# Nanobody edits against a DUF4926 domain-containing protein

Target, a DUF4926 domain-containing protein: MDIKELDTVVLECDIAESGLAKGDIGAVVQLYSRDAVEVEFVTASGRTQALVTLKPTQIRALGPRDMPAVRQVSVA

Starting nanobody, numbered sequentially along the chain: QLQLVESGGGLVQPGGSLRLSCEASGFLSIFHVFGWYRQAPGKQRELVAFIYRDGSTKYADSVKGRFTISRDNAKNTVYLQMNSLRPEDTAIYYCAALVRSGNYFTGYWGKGTPVTVSS

A model of the two together, with the target as the first chain:
Amino acid sequence: MDIKELDTVVLECDIAESGLAKGDIGAVVQLYSRDAVEVEFVTASGRTQALVTLKPTQIRALGPRDMPAVRQVSVA
Amino acid sequence: QLQLVESGGGLVQPGGSLRLSCEASGFLSIFHVFGWYRQAPGKQRELVAFIYRDGSTKYADSVKGRFTISRDNAKNTVYLQMNSLRPEDTAIYYCAALVRSGNYFTGYWGKGTPVTVSS
Repeated sequence: MDIKELDTVVLECDIAESGLAKGDIGAVVQLYSRDAVEVEFVTASGRTQALVTLKPTQIRALGPRDMPAVRQVSVA
Repeated sequence: QLQLVESGGGLVQPGGSLRLSCEASGFLSIFHVFGWYRQAPGKQRELVAFIYRDGSTKYADSVKGRFTISRDNAKNTVYLQMNSLRPEDTAIYYCAALVRSGNYFTGYWGKGTPVTVSS
């Protein structure tokens, strides 16, 4: 796992209970262990959509060849 | 380029207090997060406290009730008031900022300010 605090990450799976989908972009706020990473997912306006604890397998680092896309969330 | 400069670290007795400051300089930016991490010798770096742009805060469980983060927007400065200090709070404290540019976050780190809590 090459992910560090403050890295930009991409969600690799849907997390419906938090309103999150594969491809959503977040930032790592805490590495708890090899099995747990806390990630904040943020809307374009800068509001926190979700703050979730994930396994490293559920995310990957945003790479220099990634083309970010937009997805509109349905809840405020 | 954003630079973060910490101050206020030092040696303090258990039960004492310190106030850390971190001034952001270089250019004005829209921070998503401004705050503090710490790293004790031989341990993994851990979150201490964040303050978000909207003023909301997040604290590590180990410091809740003892530490308070605050921000002075006019000075681009974040503060960490550390009360009831314990030996386990001994660490290098790093200021950190997360700046958003479009769909990307850029993390910035200070050089660190050591805090030692010892008799």

All structures and binding outcomes here are computed predictions, not measurements.

## Step 1

Q: Is binding impaired by the nanobody edit Tyr104→Ser?

A: No, it is predicted to be preserved. In CDR3, Tyr104 rests against target Thr8 and Leu62. Serine keeps only Thr8, so the Leu62 contact seems dispensable. The starting design stays.

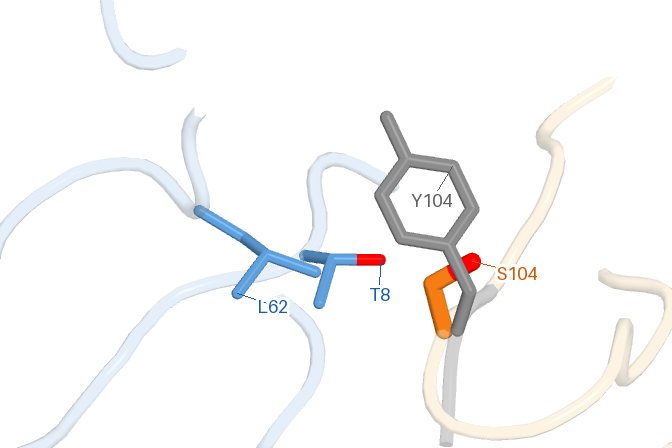
Tyr104→Ser near target Thr8 and Leu62, with the old side chain gray, the new one orange and target residues blue. Here and below, any dashes link polar atoms that lie close in one sampled model; the discussion ignores those that don't recur across predictions.

## Step 2

Q: What does Val33→Tyr do to the interaction?

A: Nothing notable; the modelled interaction holds. Val33 in CDR1 only grazes target Glu40, while tyrosine lies against target Leu6. That hydrophobic contact brings no clear benefit, and the edit is dropped.

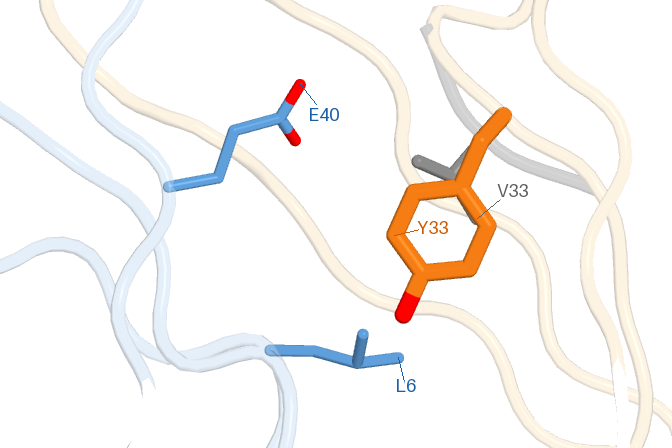
Val33→Tyr with target Leu6 and Glu40.

## Step 3

Q: Could Gly107→Met weaken the interaction?

A: Yes, it is expected to. Gly107 in CDR3 just brushes target Leu6, and with methionine the nanobody cannot be placed reliably. There may be too little room for a side chain, and glycine stays.

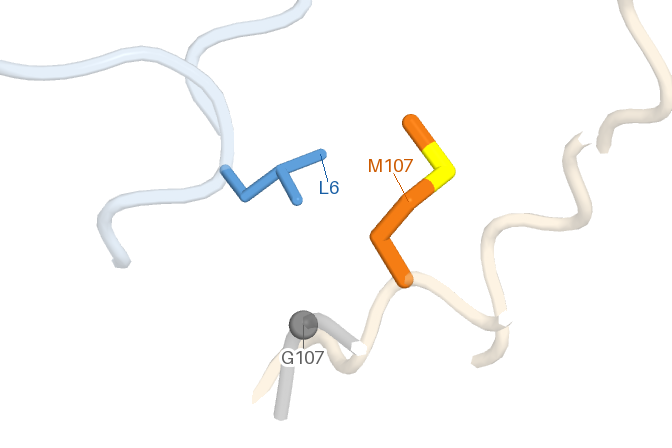
Gly107→Met with target Leu6.

## Step 4

Q: In which direction, if any, does Tyr52→Arg + Phe105→Val move binding?

A: Downward: predicted binding deteriorates. Tyr52 in CDR2 leans on target Glu40, while Phe105 in CDR3 covers target Gly26, Ala27 and Val42. The variant has no dependable bound structure, and this step alone cannot assign blame. The pair is dropped.

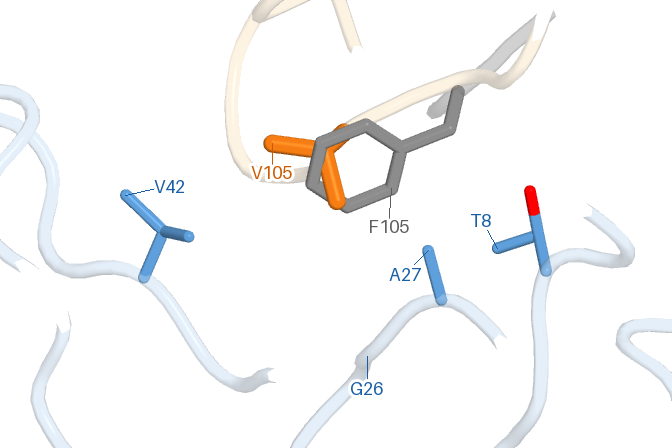
Phe105→Val with target Thr8, Gly26, Ala27 and Val42.

## Step 5

Q: Does Tyr52→Arg alone damage binding?

A: It doesn't; predicted binding improves. Where tyrosine merely touches target Glu40, arginine forms a salt bridge with it and hydrogen-bonds to target Thr48. Nanobody Gln44 also gains a hydrogen bond to the backbone of target Leu31. A positive charge seems to suit this acidic spot, which points to Phe105→Val as the problem in step 4. Arg52 is carried forward.

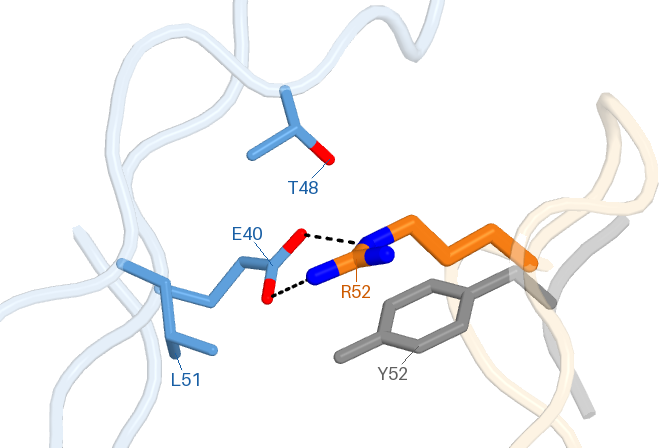
Tyr52→Arg with target Glu40, Thr48 and Leu51.

## Step 6

Q: Is the effect of Arg52→Glu on affinity positive, negative or null?

A: Negative, by prediction. No trustworthy arrangement emerges, but glutamate cannot replace arginine's salt bridge to target Glu40, and the two acids probably repel. Arg52 stays.

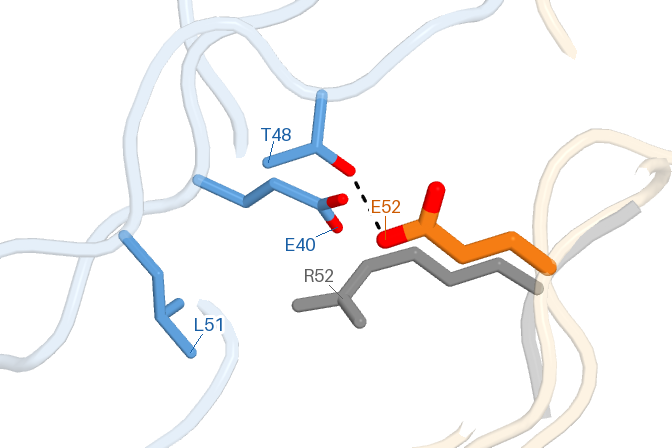
Arg52→Glu with target Glu40, Thr48 and Leu51.

## Step 7

Q: Is binding impaired by Ala97→Leu + Leu98→Tyr?

A: Yes, it is predicted to be impaired. In CDR3, position 97 hardly reaches target Leu6 either way. Tyr98 keeps leucine's contacts with target Leu6 and Ala27 and adds a hydrogen bond to target Glu40. These contacts do not explain the loss, and neither edit is kept.

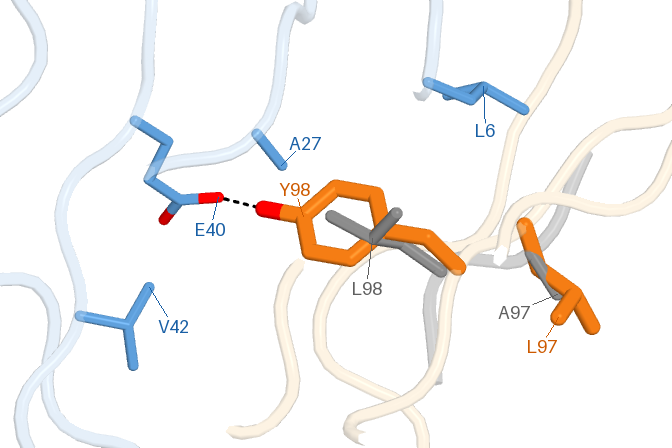
Ala97→Leu + Leu98→Tyr with target Leu6, Ala27, Glu40 and Val42.

## Step 8

Q: What does Gly107→Leu do to the interaction?

A: It loosens the modelled interaction greatly. Glycine's light touch on target Leu6 gives way to a complex too uncertain to interpret. As with methionine, crowding is plausible, and the edit is dropped.

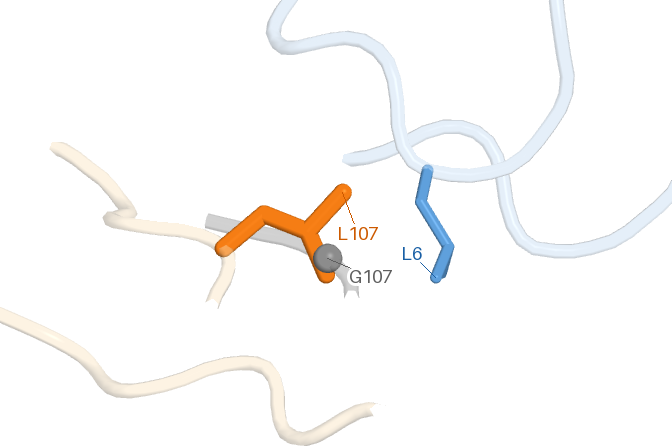
Gly107→Leu with target Leu6.

## Step 9

Q: Could Val33→Arg weaken the interaction?

A: Unlikely; it is predicted to strengthen it. In the best design so far, Val33 has no lasting target contact. Arginine forms a salt bridge with target Glu40, hydrogen-bonds to the backbone of target Ala27 and Val28, and lies along target Val29. Since tyrosine makes little difference here, charge and hydrogen bonding probably matter more than bulk. Arg33 is carried forward.

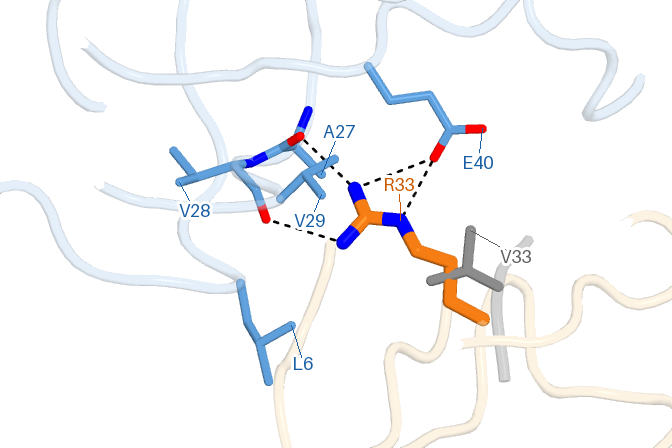
Val33→Arg with target Leu6, Ala27, Val28, Val29 and Glu40.

## Step 10

Q: In which direction, if any, does Ala96→Ile move binding?

A: Neither way, by prediction. At the base of CDR3, isoleucine settles against target Leu6, which alanine scarcely reaches. Nanobody Leu47 loses its packing against target Gln30, so gains and losses may cancel. Ala96 stays.

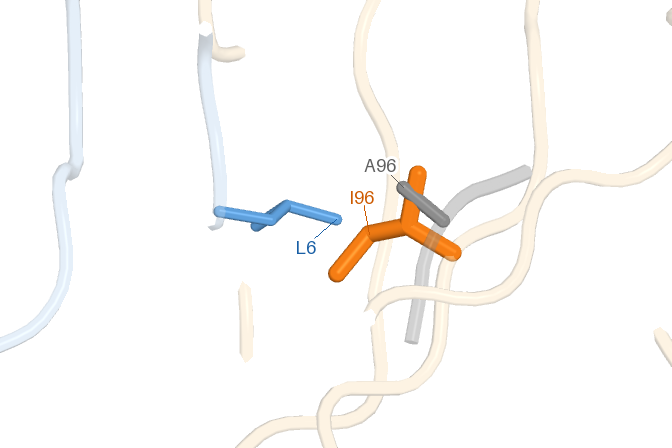
Ala96→Ile with target Leu6.

## Step 11

Q: Does Tyr104→Arg damage binding?

A: It doesn't; computed binding is stable. Arginine keeps tyrosine's contact with target Leu62 and adds a hydrogen bond to that residue's backbone. With serine also neutral, this position appears tolerant. Tyr104 stays.

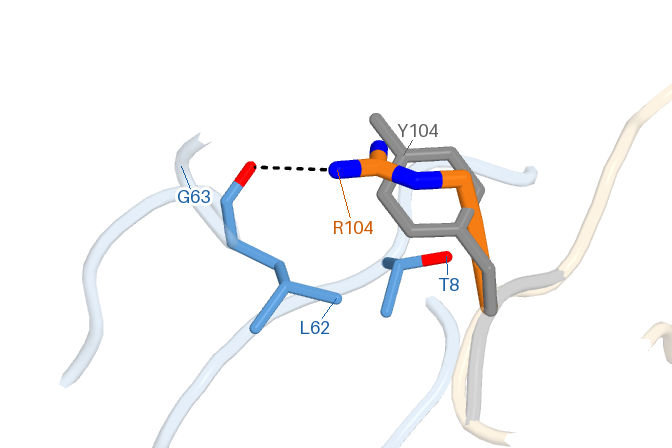
Tyr104→Arg with target Thr8, Leu62 and Gly63.

## Step 12

Q: Is the effect of Gly107→Val on affinity positive, negative or null?

A: Strongly negative, by prediction. Even this shorter side chain near target Leu6 leaves the binding geometry unresolved. Methionine, leucine and valine all fare worse, suggesting that the loop needs glycine's small size or backbone freedom. Gly107 stays.

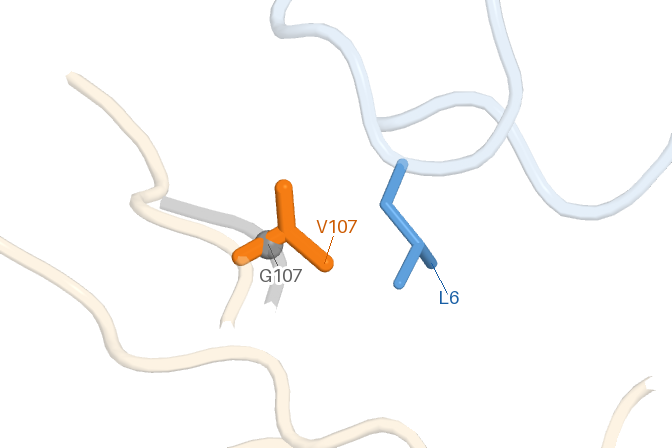
Gly107→Val with target Leu6.

## Step 13

Q: Is binding impaired by Phe34→Val + Asn103→Gly?

A: Not at all; it is predicted to be enhanced. Position 34 in CDR1 has no steady hold on the target before or after. In CDR3, Asn103 rests on target Pro68, whereas glycine only skims target Thr8, Ile25, Leu62 and Pro68.

Elsewhere, nanobody Tyr37 gains packing against target Val29, and nanobody Arg100 against target Val42, while some other contacts disappear. The loops may settle differently, but the contacts offer no clear explanation, and neither edit can be credited alone. Both are carried forward.

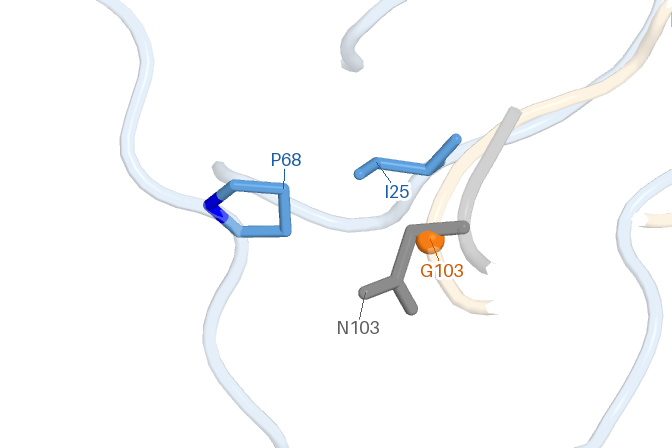
Asn103→Gly with target Ile25 and Pro68.

## Step 14

Q: What does Tyr108→Gly do to the interaction?

A: It loosens the predicted interaction. Either residue at this CDR3 position only grazes target Leu6, so direct contacts do not explain the loss. The ring may help support the loop's shape, and Tyr108 stays.

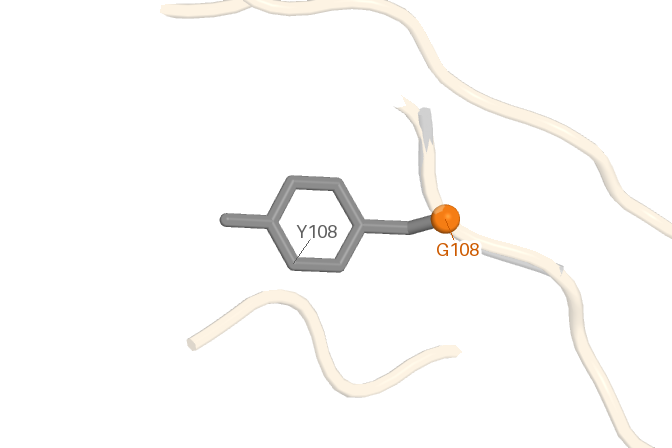
Tyr108→Gly, with no target residue near enough to draw.

## Step 15

Q: Could His32→Asp + Phe105→Tyr weaken the interaction?

A: Yes, it is expected to weaken it greatly. His32 in CDR1 hydrogen-bonds to target Glu40 and touches target Val42. Aspartate loses both contacts and may be repelled by Glu40. Tyr105 keeps most of phenylalanine's contacts but also loses target Val42. Either edit could contribute, and both are dropped.

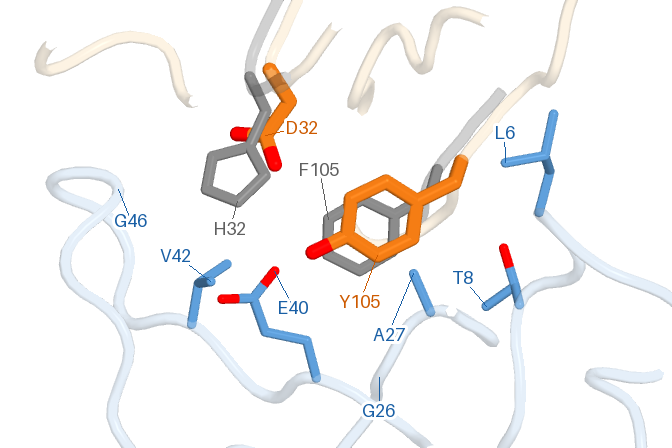
His32→Asp + Phe105→Tyr with target residues including Thr8, Gly26, Ala27, Glu40 and Val42.

## Step 16

Q: In which direction, if any, does Phe105→Gly move binding?

A: Sharply downward: predicted binding deteriorates. The backbone hydrogen bond to target Thr8 survives, but the ring's packing against target Thr8, Gly26, Ala27 and Val42 vanishes. These small residues probably offer a shallow surface that a broad, nonpolar ring covers well. Phe105 stays.

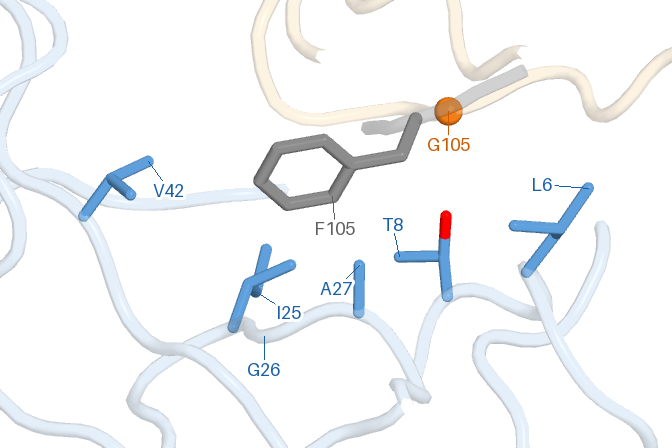
Phe105→Gly with target residues including Thr8, Gly26, Ala27 and Val42.

## Step 17

Q: Does Tyr108→Arg damage binding?

A: It does; modelled binding suffers badly. Like tyrosine, arginine hardly meets target Leu6. However, nanobody Arg33 and Leu47 lose their hydrogen bonds to target Val28 and Gln30, respectively, and nanobody Leu98 loses its packing against target Leu6. As with glycine, the harm seems indirect, and Tyr108 stays.

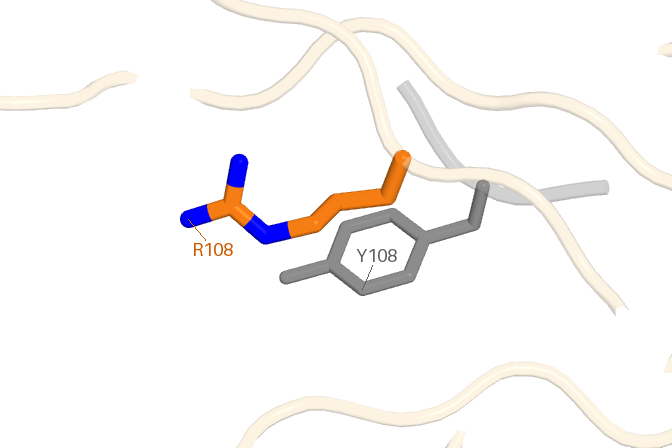
Tyr108→Arg, with no target residue near enough to draw.

## What the predictions favor

The best design overall carries Val33→Arg + Phe34→Val + Tyr52→Arg + Asn103→Gly. Its predicted binding is far better than the starting design's, and its interface is modelled with moderate confidence.

Final sequence: QLQLVESGGGLVQPGGSLRLSCEASGFLSIFHRVGWYRQAPGKQRELVAFIRRDGSTKYADSVKGRFTISRDNAKNTVYLQMNSLRPEDTAIYYCAALVRSGGYFTGYWGKGTPVTVSS

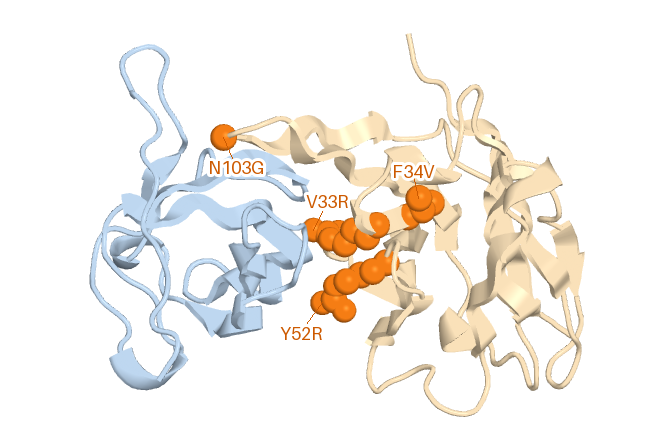
The final complex, with the target pale blue, the nanobody pale orange and side chains that differ from the start as orange spheres.

The predictions favor positive charges and hydrogen-bonding side chains around target Glu40, supplied by nanobody His32, Arg33 and Arg52. Nanobody Arg45 and Lys58 form further salt bridges with target Glu5 and Glu38, though no step tests them.

They also favor nonpolar cover over the target's strands: nanobody Phe105 on target Thr8, Gly26, Ala27 and Val42, and nanobody Leu98 on target Leu6 and Ala27. In the nanobody, Gly107 and Tyr108 are worth keeping despite little direct contact, Val34 and Gly103 are favored as a pair, and position 104 is tolerant.

They disfavor an acidic side chain facing target Glu40, losing the ring at nanobody position 105 or 108, and adding bulk at 107. Extra packing against target Leu6 from nanobody position 33 or 96 brings no predicted gain.